# Fitting a minibinder to Christiangramia dihydroorotase

The target is dihydroorotase from Christiangramia.

Target sequence: MKTILSLLFGFFISISAHAQEIPEVVVGETLEIGEAQQYGYAQIKLPPSNFILKQVGMLNFNDLKGTQVVVSKIKPSGNDEKTVILKRKDGKKFFGKFPFIKASYPKALVSGELNKV

Starting binder sequence: SPLTAHDLAAIVMTAVRAGLSPRELREIARDLVEQYRKYASDREIIRLLREAARALRNEPPTVQRFIQLHIDELQ

Folding the sequences together gives this model.
């Protein structure tokens, strides 16, 4: 009986376990609206109005998904958070009425509610 | 399509996340109830609102207060 010796060379897969840096965001950058969370967008802030809530409540959030937006302004918010002011890339208004929406950055990127294009 | 508790939970969370004042939340609850009445009876809306309240039990207290404002309009 000959014993077969199996030599396993362990490949150390060097997992770069780190260096996940949050991508910078700049004025003029194009982003894309992604998937909402379970109960709508948490990091994208819609204008506080009765008209918006009626539209959101009667519409599928899929109407926002895939919309390309441009960063119009960036406001610091403290604790490494920023507020990004977004306009539609096509020059149209959100829901036919609002030229801008807001989002928390990088939270909206981390959540997938905004995506780099 | 029928009104669901998930629909109501999403509307509630959207309004709270928009940062509406207590007065604005009261005003919009009245308007939203009028919209819900196009889809369901008052009894069914209250049932769905209570289901939404259970689903959102771990959210900030403002969420439960806003749901109660809807129920108050229906009673």
């Amino acid at each position: 009986m000959k014993t077969i010796l199996s030599l396993l060379f362990g490949f150390f897969i060097s997992i770069s376990a780190h260096a996940q840096e949050i991508p910078e965001v700049v004025v003029g950058e194009t982003l894309e609206i992604g998937e909402a969370q379970q109960y709508g967008y948490a990091q994208i802030k819609l204008p506080p109005s009765n008209f918006i809530l009626k539209q959101v409540g009667m519409l599928n959030f899929n109407d926002l998904k895939g919309t390309q937006v441009v960063v119009s302004k960036i406001k610091p918010s403290g604790n490494d958070e920023k507020t990004v002011i977004l306009k539609r890339k096509d020059g149209k208004k959100f829901f036919g009425k609002f030229p801008f929406i807001k989002a928390s950055y990088p939270k909206a990127l981390v959540s997938g509610e905004l995506n780099k294009v | 399509s029928p009104l669901t508790a998930h629909d109501l939970a999403a509307i509630v969370m959207t309004a709270v996340r928009a940062g509406l004042s207590p007065r604005e939340l009261r005003e919009i609850a009245r308007d939203l109830v009028e919209q819900y009445r196009k889809y369901a009876s008052d009894r069914e809306i209250i049932r769905l609102l209570r289901e939404a309240a259970r689903a959102l039990r771990n959210e900030p207290p403002t969420v439960q207060r806003f749901i109660q404002l809807h129920i108050d309009e229906l009673q």

All structures and changes in binding described here come from computation, with none measured in the laboratory.

## Target M58, Y39 and N50

Trial 1. Binder Y39, in helix 2, rests against target M58. Does Y39N reduce predicted affinity compared with the reference, meaning the best design so far?

Result: No, predicted affinity seems steady. The asparagine makes no lasting contact with the target, which suggests that the tyrosine's contact contributes little. The starting design remains the reference.

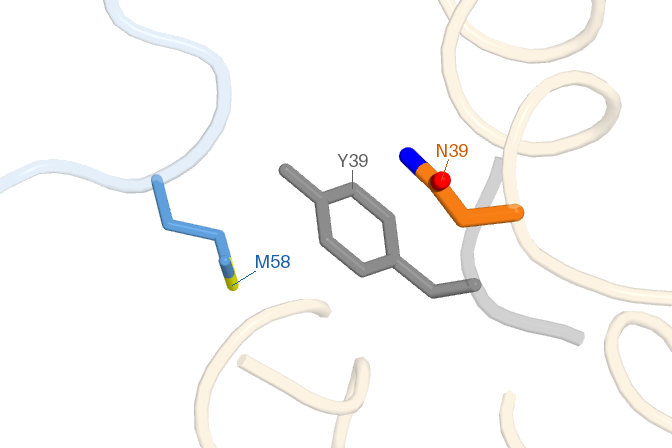
Binder Y39N is shown with target M58, with the old side chain in gray, the new one in orange and target residues in blue. Here and below, any dashes link polar atoms that lie close in one sampled model; a bond that most other predictions lack is treated as absent in the text.

Trial 2. Binder A10 in helix 1 and L56 in helix 3 both touch target Y39. Do A10I and L56W together improve the modelled fit?

Result: No, predicted binding worsens sharply, and both are dropped. The variant has no reliable placement on the target. Enlarging both side chains may crowd target Y39, but either replacement could be responsible.

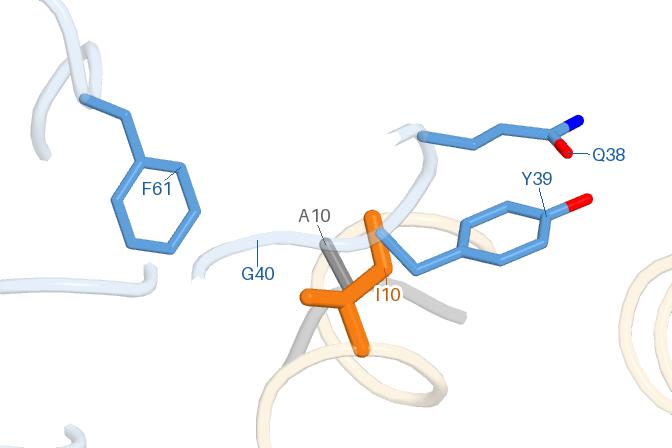
Binder A10I is shown with target Q38, Y39, G40 and F61, the variant overlaid on the earlier design's pose.

Trial 3. Binder L20, in a loop, touches target P48, while binder D31, in helix 2, packs against and hydrogen-bonds to target N50. Do L20I and D31E improve predicted binding, or are they a liability?

Result: Neither; the pair is predicted to be neutral and is not kept. I20 retains target P48 and reaches L53, while E31 retains target N50 and adds a salt bridge to K54. Both replacements preserve the original chemistry, which may explain their tolerance, but the extra contacts bring no evident gain.

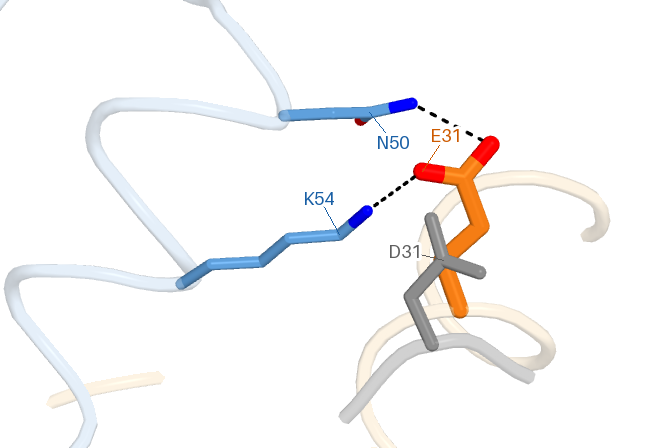
Binder D31E is shown with target N50 and K54.

Trial 4. Binder M13, in helix 1, lies against target Y39. Is M13I bad news for predicted binding?

Result: Yes, predicted binding weakens, so M13 stays. No dependable pose emerges. One possibility is that flexible methionine follows the aromatic ring more easily than isoleucine, which branches close to the backbone.

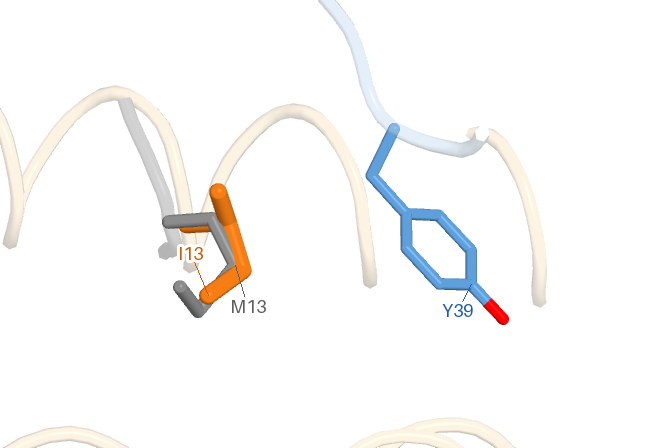
Binder M13I is shown with target Y39.

Trial 5. Binder A9 in helix 1 contacts target Y39, and binder A55 in helix 3 only grazes it. Do A9Q and A55G reduce predicted affinity?

Result: Yes, predicted affinity decreases, and both alanines stay. The binder's placement becomes uncertain. Glutamine may be too large or polar beside the ring, or glycine may loosen helix 3; this trial cannot separate the two.

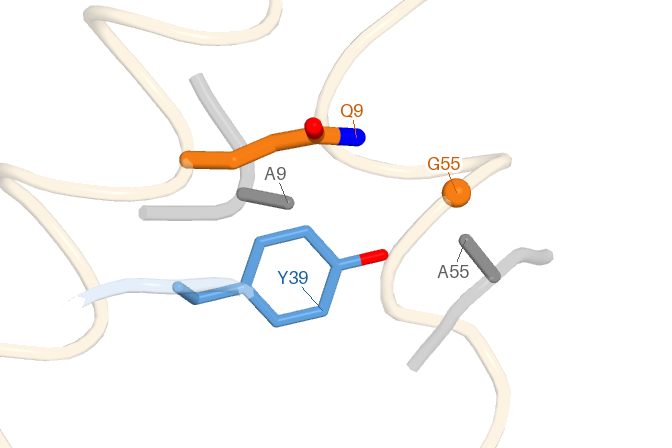
Binder A9Q and A55G are shown with target Y39.

## The target's helix at S49 to K54 and the neighbouring loops

Trial 6. Binder I28, in helix 2, sits at the fringe of target S49, N50 and L53. Does I28L improve modelled complementarity?

Result: No, predicted binding is essentially unchanged. The pose shifts, L28 settles against target L53, and binder R17 gains a hydrogen bond to the backbone of target G40. Either hydrophobic side chain seems acceptable here, and the reference keeps I28.

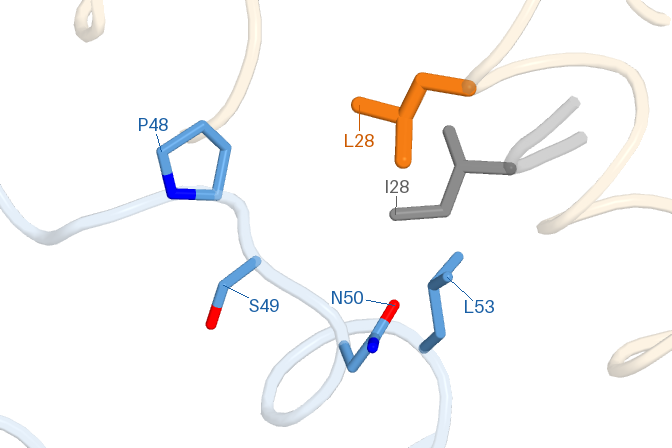
Binder I28L is shown with target P48, S49, N50 and L53.

Trial 7. Binder I11 in helix 1 touches target G57, and binder Q35 in helix 2 just brushes target K54. Are I11M and Q35Y a help or a liability in the prediction?

Result: They improve predicted binding, and both enter the reference. M11 packs against target L53 and L59 and makes a backbone hydrogen bond with S49. Y35 covers target L53, G57 and M58, and binder D31 gains a salt bridge to target K54. Better burial of this largely hydrophobic patch is a plausible reason, though neither replacement can take the credit alone.

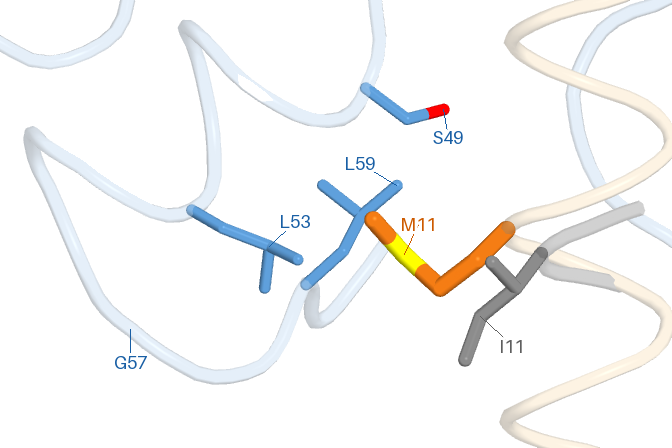
Binder I11M is shown with target S49, L53, G57 and L59.

Trial 8. Binder L56 reaches from helix 3 to target Y39. Does L56V spell trouble for predicted binding?

Result: Yes, predicted binding worsens, and L56 stays. Valine still touches target Y39, but binder A10 loses a contact it has with target F61 in the reference. The shorter side chain may support this region less well, although the contacts explain the loss only partly.

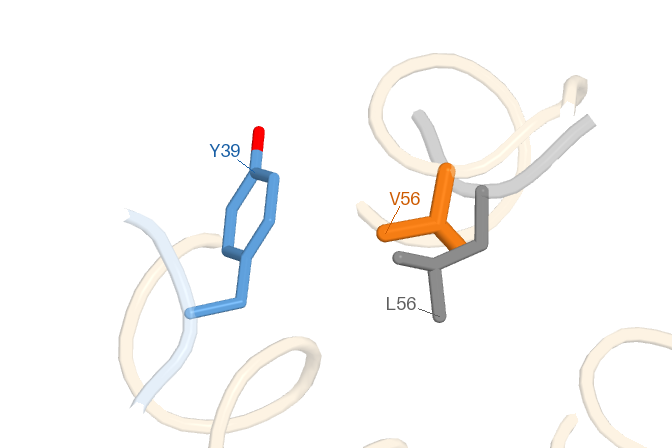
Binder L56V is shown with target Y39.

Trial 9. Binder D31 now combines its packing and hydrogen bond at target N50 with a salt bridge to target K54. Does D31K lower predicted affinity?

Result: Yes, predicted affinity falls, so D31 stays. The lysine finds no stable partner and the pose shifts. Binder T14 gains target F61, but binder A10 loses it, and binder M11 loses target L53. A positive charge probably suits the surroundings of target K54 poorly, consistent with the tolerance of glutamate in trial 3.

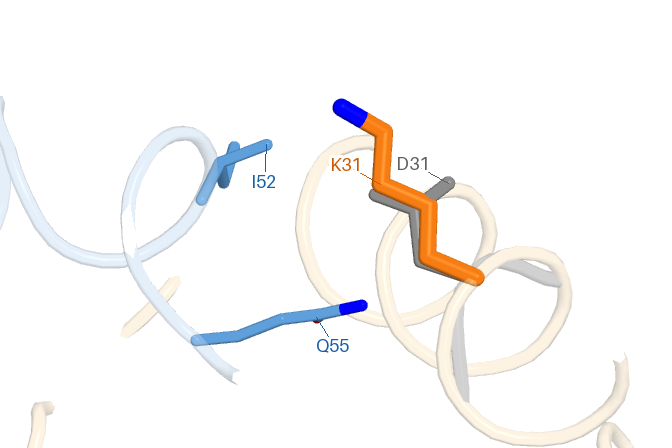
Binder D31K is shown with target I52 and Q55, the old binder overlaid on the new pose.

Trial 10. Binder Y35 lies across target L53, G57 and M58. Does Y35F make for a better modelled interface?

Result: No, predicted binding stays about the same, and Y35 is retained. Phenylalanine keeps target M58 and contacts K54 in place of L53 and G57. The tyrosine hydroxyl therefore seems dispensable in this design, with the ring sufficient for packing.

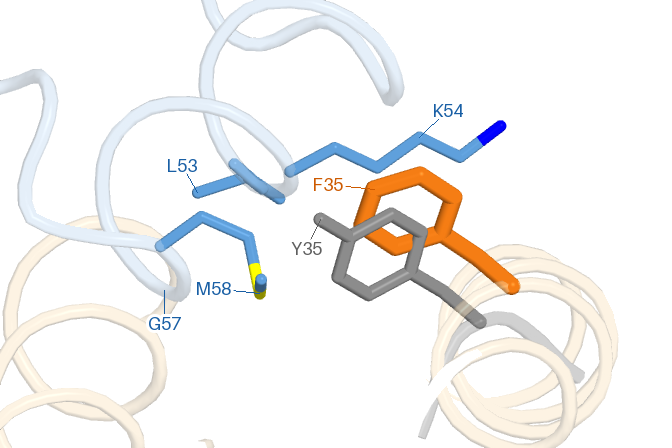
Binder Y35F is shown with target L53, K54, G57 and M58.

## Binder helix 1 and its neighbours

Trial 11. In helix 1, binder A10 touches target Y39 and F61, while binder T14 only skims target L46, P47, S49, L59 and F61. Do A10Y and T14I help predicted binding or hinder it?

Result: They are a severe liability in the prediction, and neither is kept. The variant cannot be placed with confidence. These positions are a helical turn apart, so their added bulk may hold the helix away from the target, though their separate effects are unknown.

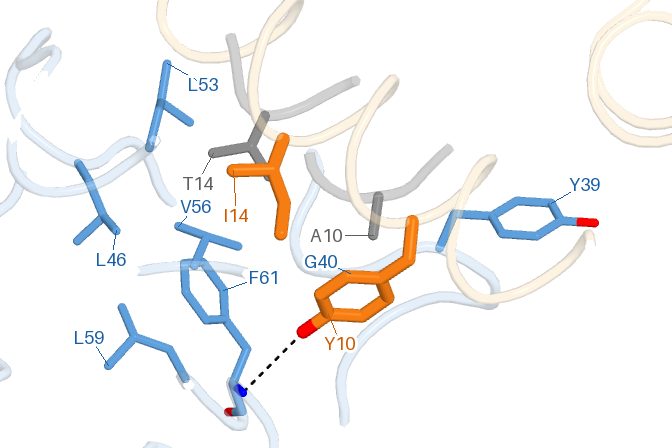
Binder A10Y and T14I are shown with target Y39, G40, L46, L53, V56, L59 and F61.

Trial 12. Also in helix 1, binder M13 contacts target Y39, and binder A15 has only a glancing contact with target S49. Are M13L and A15R bad news for modelled binding?

Result: Yes, predicted binding is far worse, and both are discarded. No credible pose is found. Arginine may need more room than position 15 offers, while leucine may share the difficulty isoleucine has at position 13. Either or both could matter.

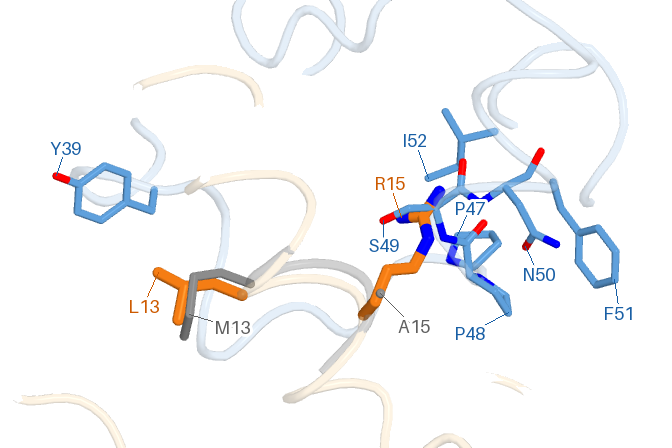
Binder A15R and M13L are shown with target Y39, P47, P48, S49, N50, F51 and I52, the variant overlaid on the earlier design's pose.

Trial 13. Binder A10 touches target Y39 and F61, and binder L32, in helix 2, rests on target N50 and L53. Do A10V and L32H reduce predicted affinity?

Result: No, predicted affinity rises greatly, and both join the reference. V10 keeps the same aromatic partners, while H32 keeps leucine's contacts and adds a hydrogen bond to target S49. Binder M11 gains target M58, and binder R17 gains a hydrogen bond to the backbone of target Y41. Valine may fill its space more snugly, and histidine may better match the polar S49 and N50, but their shares of the gain are unresolved.

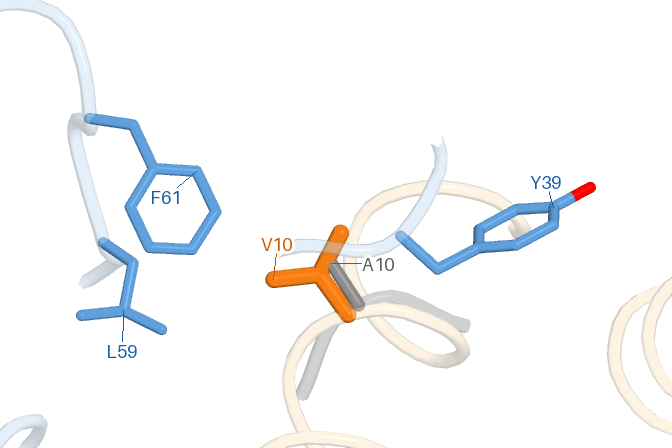
Binder A10V is shown with target Y39, L59 and F61.

Trial 14. Binder R17, in helix 1, hydrogen-bonds to the backbone of target Y39 and Y41 and packs against Y41 and A42. Binder H32 hydrogen-bonds to target S49 and touches N50 and L53. Do R17Q and H32Y improve the modelled fit?

Result: No, predicted binding worsens greatly, and both are rejected. Q17 retains only target A42, and Y32 only target L53. Binder D7 also loses target M58, and binder M11 loses target S49 and M58. The missing hydrogen bonds are a likely cause: glutamine has less reach than arginine, and tyrosine places its polar group differently from histidine. The damage cannot be assigned to either alone.

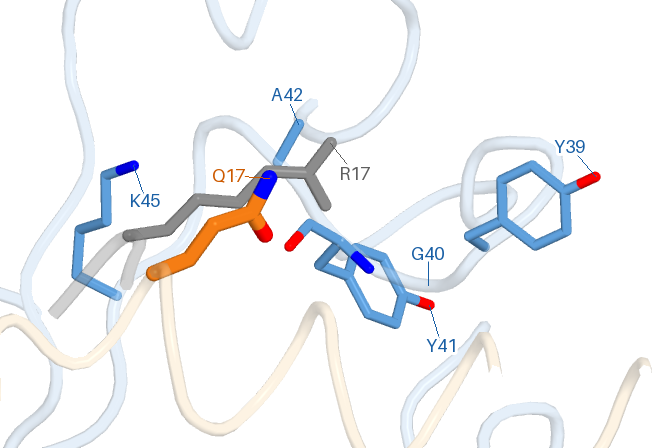
Binder R17Q is shown with target Y39, G40, Y41, A42 and K45.

Trial 15. Binder M11 touches target S49, L53 and M58 and makes a backbone hydrogen bond with S49. Is M11I an asset or a liability for predicted binding?

Result: It improves predicted binding and enters the reference, restoring the starting residue. I11 gives up target S49 but packs against L53, M58 and F61, a hydrophobic cluster that may suit its compact shape. This hints that Q35Y drives the gain in trial 7, although the surrounding residues have since changed.

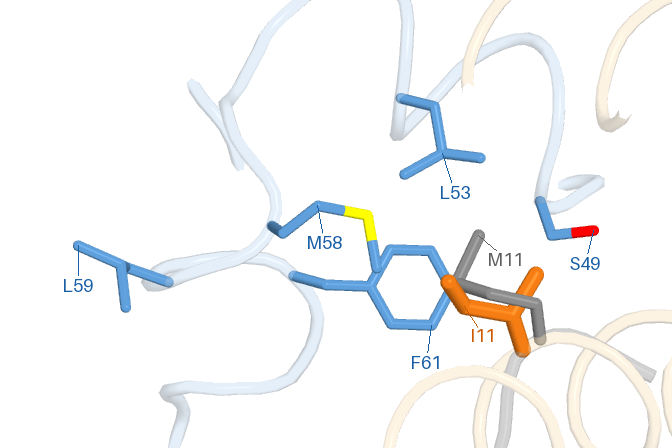
Binder M11I is shown with target S49, L53, M58, L59 and F61.

Trial 16. Binder L56, in helix 3, still lies against target Y39. Is L56K bad news for predicted binding?

Result: Yes, predicted binding is much weaker, so L56 stays. The variant has no trustworthy pose. A charged side chain probably fits poorly in the nonpolar packing around target Y39, and the loss with valine suggests that size and shape matter too.

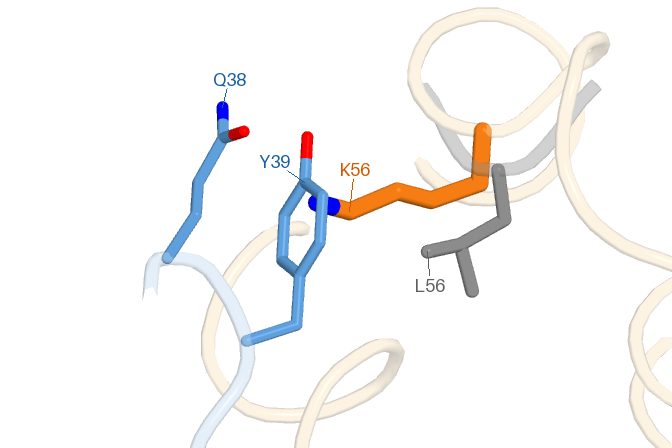
Binder L56K is shown with target Q38 and Y39, the variant overlaid on the earlier design's pose.

## What the target wants from a binder

The best design overall comes from trial 15 and differs from the start by A10V, L32H and Q35Y. Its predicted binding is far better, and its interface is modelled with confidence.

Final binder sequence: SPLTAHDLAVIVMTAVRAGLSPRELREIARDHVEYYRKYASDREIIRLLREAARALRNEPPTVQRFIQLHIDELQ

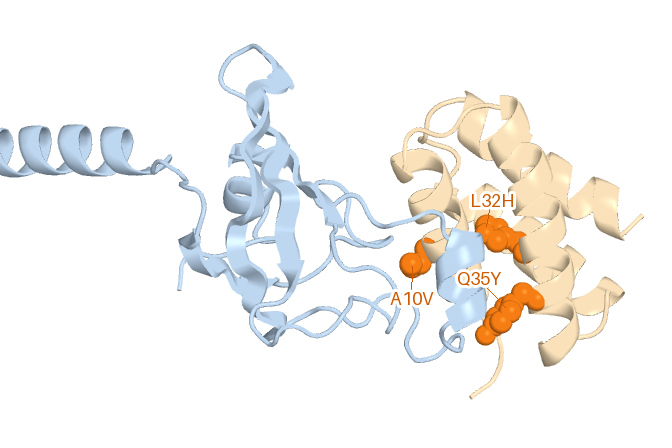
The whole final complex is shown with the target in pale blue, the binder in pale orange and side chains that differ from the start as orange spheres.

The predictions favor close, nonpolar packing around target Y39, supplied by binder A9, V10, M13 and L56, with H6 also touching the ring and hydrogen-bonding to the backbone of target Q38. For the patch formed by target L53, M58 and F61, they favor isoleucine at binder position 11 and an aromatic ring at 35. Binder Y35 also hydrogen-bonds to the backbone of target M58 in the final model, though phenylalanine does about as well in an earlier design.

Around that packing, the favored designs have matched polar partners: binder R17 for the backbone of target Y39 and Y41, binder H32 for target S49, and an acidic residue at binder position 31 for target N50 and K54. The support for V10, R17, H32 and Y35 over their nonconservative or smaller alternatives comes from paired replacements, so their individual importance is less certain. Binder positions 20, 28 and 39 appear more forgiving.

The predictions argue against lysine at binder position 31 or 56, valine at 56 and isoleucine at 13. They also suggest caution with bulky side chains at binder positions 9, 10, 14 and 15, although each of those replacements fares poorly alongside another.